Researcher: The target is a T9SS type A sorting domain-containing protein from Bacteroidales, possibly just one domain of it: MENQTTTSCFSVFPNPATNNIRIASPVRISKAHIVNTEGQIVKTMIVNDYNLEMNAKNLISGLYILQIYVSSELFIQRIIILN

The starting design is an 89-residue minibinder: ESLKEKIKKAIEELLKAAELPPEELEELLKILSENGLFELIEEYKEEAKESKANVSFDIEVKINGINIDIKVNKDEIDITIKDKTIRIR

Predicted structure:
């Protein structure tokens, strides 16, 4: 039994995204970053909730990394933004 | 006074204007500090000043029904709570 598989627990949608990125989690999220391909954090949301919505409207089209913080753990998702 | 102190005072002023009780205000400031908000704003400010392009960084805080919107570029930091904004240059 695998106790450390974490990637299937988060729903990140839509992907590709245009205006908003929704993140649904079975555990409480404390923070999320959107990071560009150069490693720069371009958007941050500080929350304390199971669901959050990040505004992607001002981000240029491309590939981004979504970093999701839960307590002491960090989860990573690739997301495509079409604007 | 340091940039962190200016940012903290601006948030305190905006939270008081939003009529947040002192106990809730102190608790929120503690949460923001523990999440590294003030350090993050400083990092964004330095990155914006070093960039050749006019970049802007957005931070949104949504905790306990309070929404804090922070925008950082090379010239200023704008902090908005309940449609009131304090600008730090």

Where do they meet?

Modeller: The site centres on the target's strand from V42 to I46, with neighbouring loops and the strand residues S30, K31 and H33. The binder's first strand pairs with it through backbone hydrogen bonds, while its second and third helices add side-chain contacts. Every structure and binding effect here is a computational prediction, not a measurement.

Researcher: The first trial mutates the binder from E to K at position 60. E60 pairs with the backbone of target T44 and I46 and lies against M45. What is the expected effect?

Modeller: It is expected to diminish binding. No reliable bound arrangement emerges. A positive charge near the target's K43 may be unwelcome, though that is an inference.

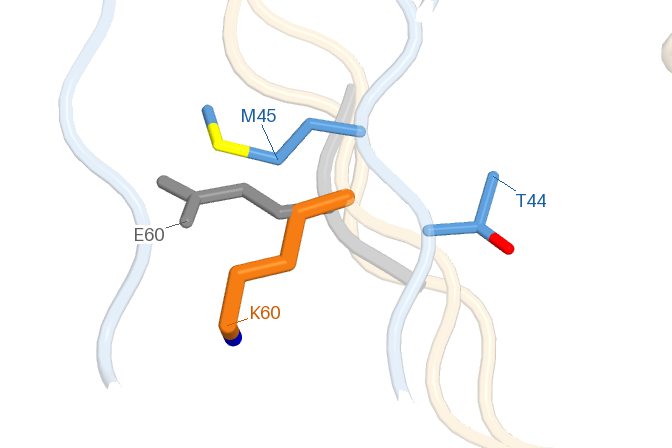
E to K at position 60 beside target T44 and M45, with the old side chain gray, the new one orange and target residues blue. The close-ups each come from a single predicted structure, whose polar contacts are dashed; the discussion ignores those that don't recur across predictions.

Researcher: Next is K to F at position 62. This strand lysine rests on target M45 and hydrogen-bonds to the backbone of I46. Which binds more tightly, the variant or the starting design?

Modeller: The starting design, by prediction. The variant's placement is uncertain, so contacts cannot explain the loss. A rigid ring may fit less easily than flexible lysine.

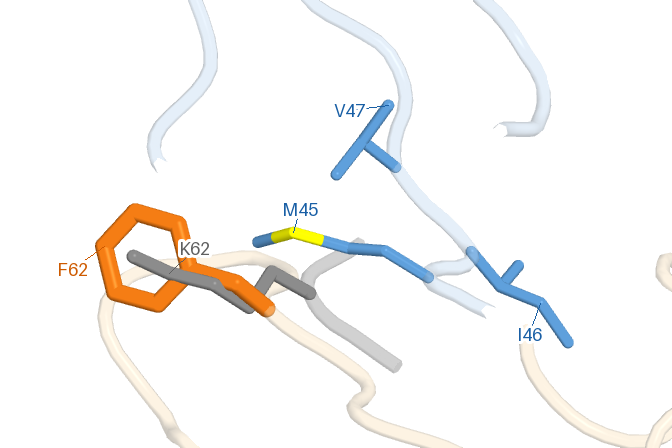
K to F at position 62, with target M45, I46 and V47.

Researcher: A colleague thinks E to I at position 47 weakens binding. The glutamate, in the third helix, only grazes target Q40. Is that so?

Modeller: No, predicted binding is comparable, although the variant's docking is uncertain. This peripheral glutamate probably contributes little.

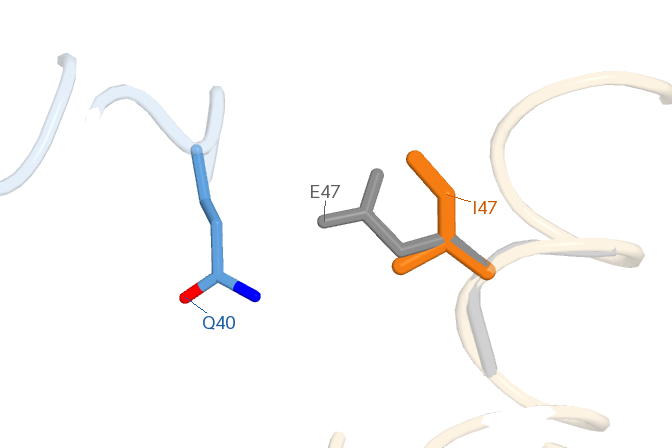
E to I at position 47 near target Q40, with the variant overlaid on the earlier design's pose.

Researcher: Strand residue I63 touches target V47. Is binding better after I to M at position 63?

Modeller: Not better; it is predicted to be unchanged. Methionine reaches target I46 as well as V47, but its flexibility may offset the added contact.

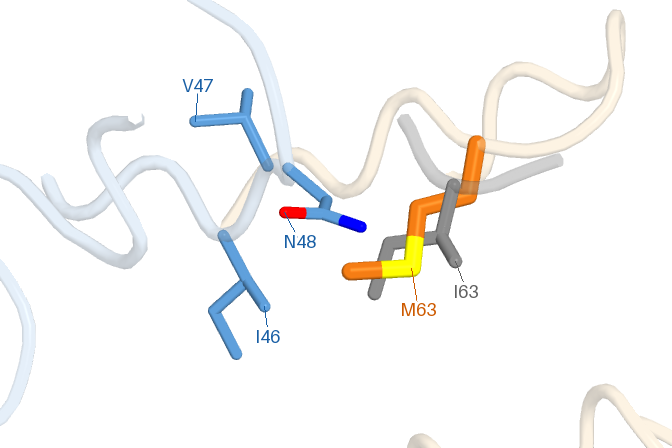
I to M at position 63, with target I46, V47 and N48.

Researcher: Does E to F at position 60, replacing the glutamate over target M45, tighten or loosen the complex?

Modeller: It loosens the modelled complex. A ring could in principle pack against methionine, but no dependable arrangement appears to show what goes amiss.

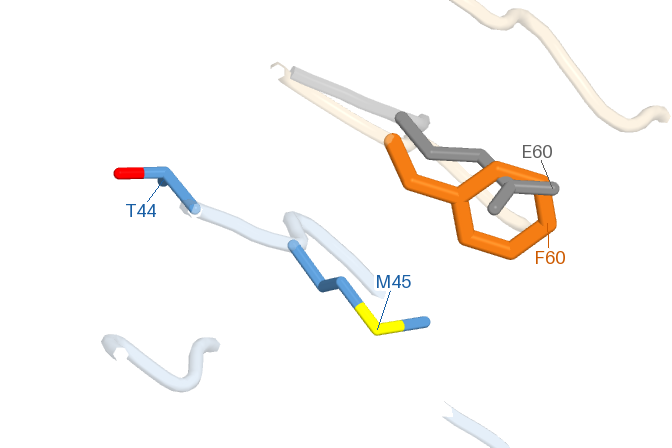
E to F at position 60, with target T44 and M45.

Researcher: Now take F to V at position 57 and D to V at position 58. F57 contacts target I41; D58 forms a salt bridge with K43 and a backbone bond with T44. What should we expect?

Modeller: Essentially no effect on predicted binding. V57 still meets target I41, while V58 gives up the salt bridge and pairs with the backbone of both V42 and T44. Valine suits strands, so better pairing may compensate.

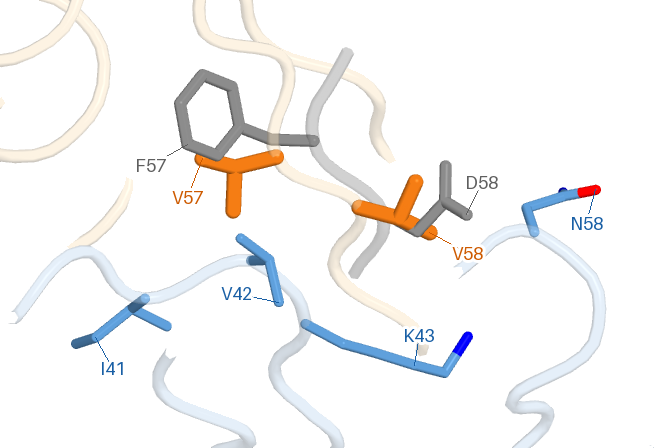
F to V at position 57 and D to V at position 58, with target I41, V42, K43 and N58.

Researcher: This trial combines P to S at position 21, F to Y at position 38, E to V at position 60 and D to G at position 83. Only E60 has lasting contacts, along target T44 to I46. How does it compare with the starting design?

Modeller: They look equivalent in the prediction. V60 keeps the backbone bonds and the contact with target M45, and the others stay off the interface. Position 60 apparently needs no negative charge.

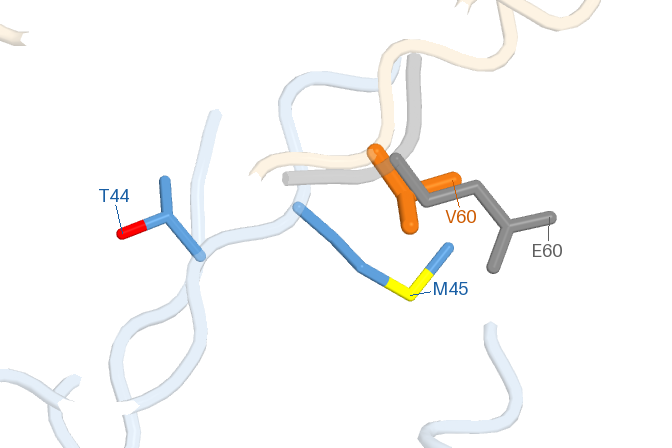
E to V at position 60, with target T44 and M45.

Researcher: L40, in the binder's third helix, leans on target T44. Is it true that L to E at position 40 binds more poorly?

Modeller: No, it is predicted to bind more strongly, and becomes the best design so far. Glutamate forms a salt bridge with target K31 and hydrogen bonds with H33 and T44. This polar patch likely suits a carboxylate, since leucine can accept no hydrogen bonds.

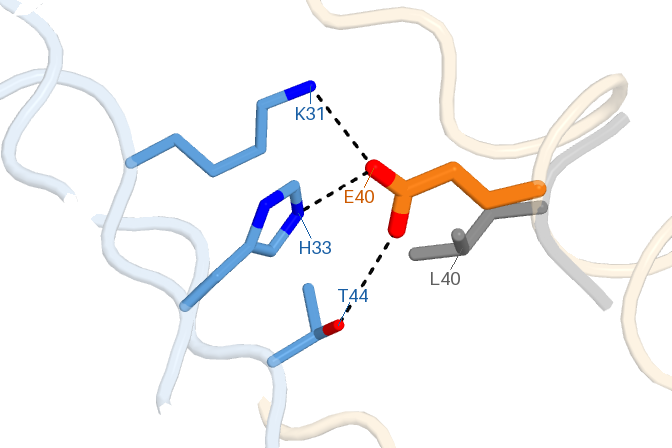
L to E at position 40, with target K31, H33 and T44.

Researcher: The binder's loop residue V55 has no lasting contact with the target. Does V to R at position 55 improve binding?

Modeller: Yes, predicted binding is better, and the mutation is carried forward. Arginine lies against target Q40, its length probably letting it span a gap that valine cannot.

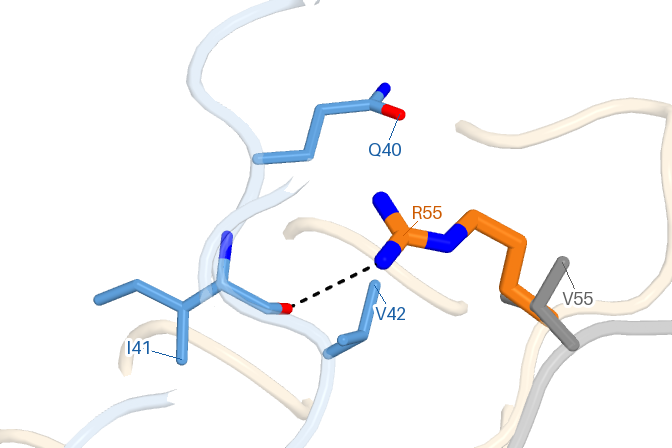
V to R at position 55, with target Q40, I41 and V42.

Researcher: Consider N to L at position 35 with L to F at position 37. Both helical residues touch target I46, and N35 also has a backbone hydrogen bond to K31. Tighter or looser?

Modeller: Looser, in the model. L35 shifts to target S30 and loses the K31 bond, while F37 stays on I46. New contacts elsewhere, including binder Y44 with target H33, do not make up the loss. The helices may sit differently, but neither mutation can be singled out.

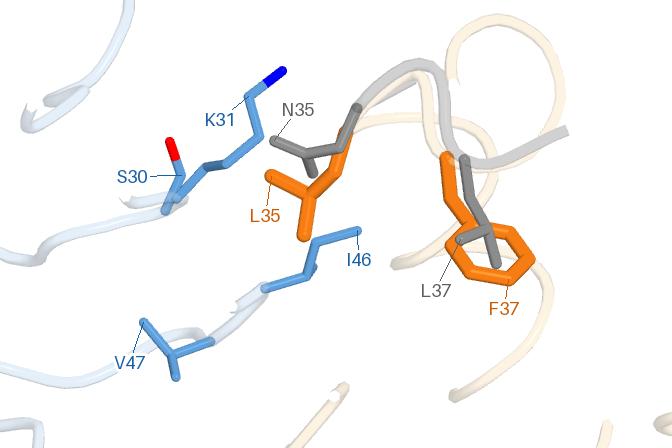
N to L at position 35 and L to F at position 37, with target S30, K31, I46 and V47.

Researcher: What is expected from Y to H at position 44 with R to G at position 55? Binder Y44 touches target I41 and hydrogen-bonds to T44; R55 rests on Q40.

Modeller: No appreciable change in binding is expected. H44 keeps the contact with target I41 but not the hydrogen bond, and G55 leaves Q40. The contacts don't explain this tolerance, which cautions against crediting arginine's earlier gain wholly to Q40.

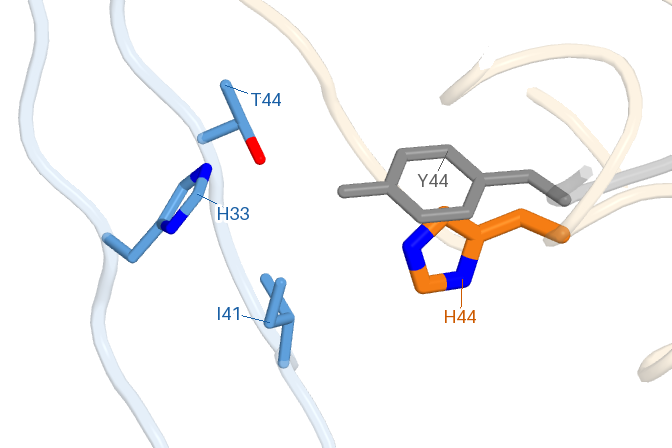
Y to H at position 44, with target H33, I41 and T44.

Researcher: Take N to V at position 35 alone, where asparagine meets target K31 and I46. Does the variant or the best design so far bind more tightly?

Modeller: The best design so far is predicted to. Valine still touches target I46, but the K31 bond disappears, as with leucine. Asparagine may support a local backbone shape that allows this bond.

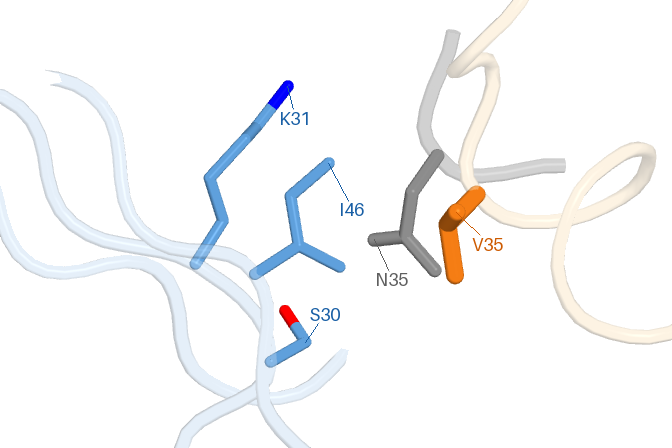
N to V at position 35, with target S30, K31 and I46.

Researcher: Next come R to Q at position 55, I to F at position 59, E to D at position 60 and K to I at position 62. The originals contact target Q40 and T44 through I46. My colleague expects poorer binding. Do you?

Modeller: Yes, predicted binding is far poorer. Q55 only brushes target Q40, and binder Y44 loses its bond to T44. The strand keeps its contacts, and D60 even gains a salt bridge with target K43. Aspartate's poor fit to strands or crowding by F59 could contribute, but their effects are inseparable here.

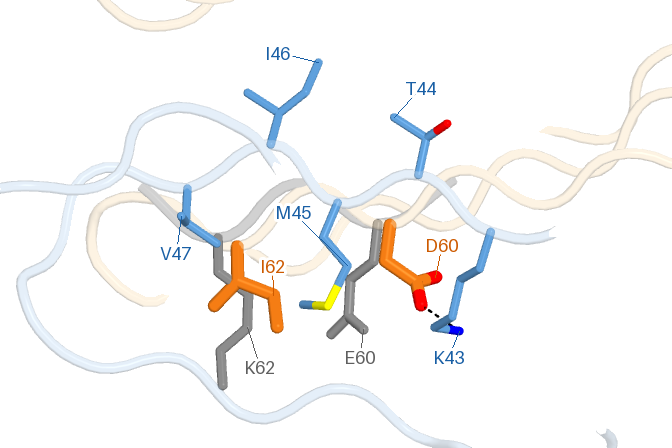
E to D at position 60 and K to I at position 62, with target K43 through V47.

Researcher: Another trial has L to V at position 15, S to K at position 56, F to L at position 57 and K to E at position 71. Only F57 reaches the target, now just skimming I41. Is binding better?

Modeller: Better, yes, by prediction, and all four are kept. L57 nestles against target I41, V42 and K43, K56 grazes V42, and V15 and E71 stay clear. Binder L32 gains contact with target I46 and E40 with T44, although Y44 loses its hydrogen bond. Leucine may seat the strand more snugly, but the credit belongs to the set.

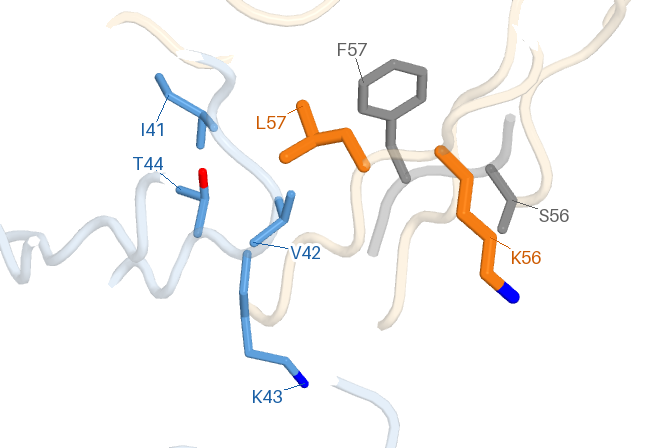
S to K at position 56 and F to L at position 57, with target I41 through T44.

Researcher: Binder E40 engages target K31, H33 and T44. Does E to S at position 40 tighten or loosen the complex?

Modeller: It loosens the predicted complex. Serine loses all three partners, despite a new salt bridge elsewhere between binder E60 and target K43. Polarity alone seems insufficient without glutamate's reach and charge.

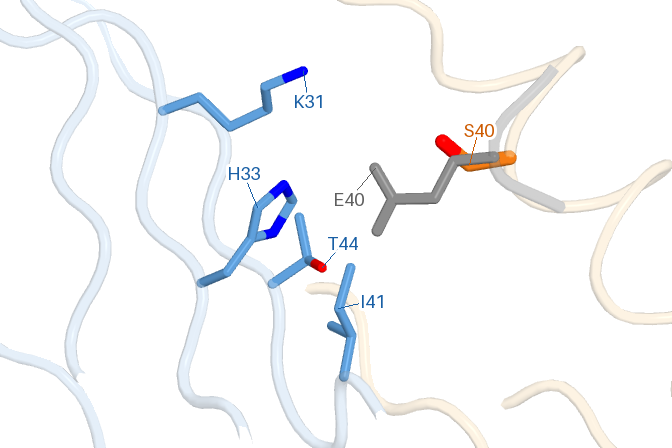
E to S at position 40, with target K31, H33, I41 and T44.

Researcher: What about R to Q at position 55, E to D at position 60, V to L at position 61 and K to S at position 62? R55 meets target Q40, E60 and K62 cover M45, and V61 touches I46.

Modeller: Binding is expected to diminish greatly. Q55 hardly reaches target Q40, and S62 leaves M45. L61 stays on I46 and D60 again bridges to K43, but the binder's second helix loses L32's contact with I46 and N35's bond to K31. Both sets containing Q55 and D60 fare badly, though neither isolates a cause.

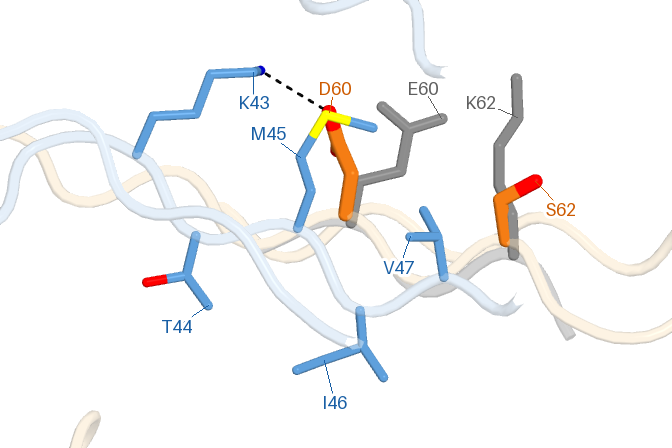
E to D at position 60 and K to S at position 62, with target K43 through V47.

Researcher: Compare the best design so far with I to V at position 59 plus V to E at position 61. These strand residues rest on target T44 and I46, respectively. Which binds more tightly?

Modeller: The best design so far, by a wide predicted margin. The variant finds no convincing placement. Burying a charge against target I46 is a plausible cause, though shortening residue 59 may also matter.

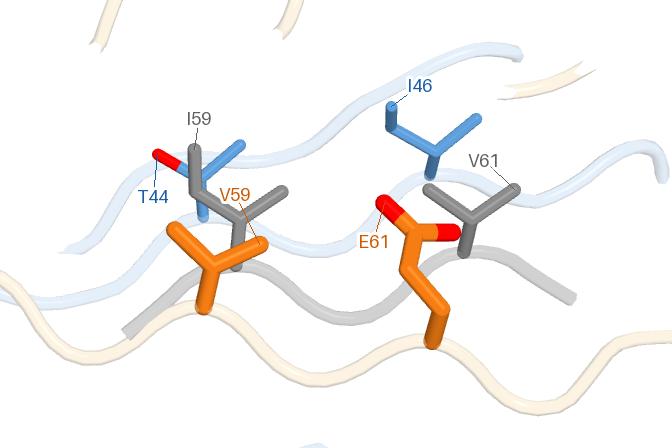
I to V at position 59 and V to E at position 61, with target T44 and I46.

Researcher: Is it true that R to H at position 55 with E to Y at position 60 binds more poorly? R55 lies on target Q40, and E60 pairs with the target strand over M45.

Modeller: No, it is predicted to bind more strongly, and both mutations are kept. H55 hydrogen-bonds to target Q40 and packs against Q40 and V42. Y60 preserves the backbone bonds and the M45 contact, which binder K62 now loses. Histidine's added contacts may help, but neither mutation is tested alone, and phenylalanine's earlier loss argues against assuming any ring suits position 60.

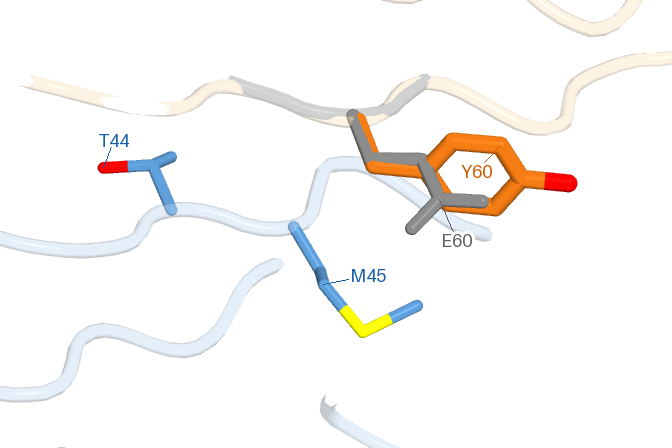
E to Y at position 60, with target T44 and M45.

Researcher: Which design is best overall?

Modeller: That last variant, which has a confidently modelled interface and is predicted to bind far better than the start. It carries V15, E40, H55, K56, L57, Y60 and E71: ESLKEKIKKAIEELVKAAELPPEELEELLKILSENGLFEEIEEYKEEAKESKANHKLDIYVKINGINIDIEVNKDEIDITIKDKTIRIR

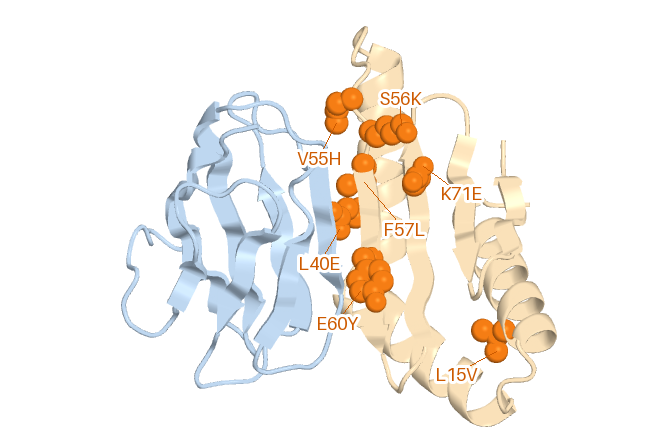
The final complex, with the target pale blue, the binder pale orange and side chains that differ from the start as orange spheres.

Researcher: What does this target want from a binder?

Modeller: The predictions favor a strand paired with the backbone of target V42, T44 and I46 through binder positions 58, 60 and 62. Around it they favor nonpolar side chains: L57 on target I41 and V42, I59 on T44, I63 on V47, and L32, L37 and V61 around I46.

They also favor polar groups in particular places. Binder E40 hydrogen-bonds to target H33 and T44, although its earlier K31 salt bridge is not seen in the final model. N35 keeps its backbone bond to target K31. H55 at target Q40 and Y60 over M45 are favored as a pair, while D58's salt bridge with K43 appears replaceable.

The predictions disfavor lysine or phenylalanine at binder position 60, phenylalanine at 62, valine at 35 and serine at 40. With less certainty, because other mutations accompany them, they also disfavor a charge at 61 and the sets combining Q55 and D60 with further strand changes.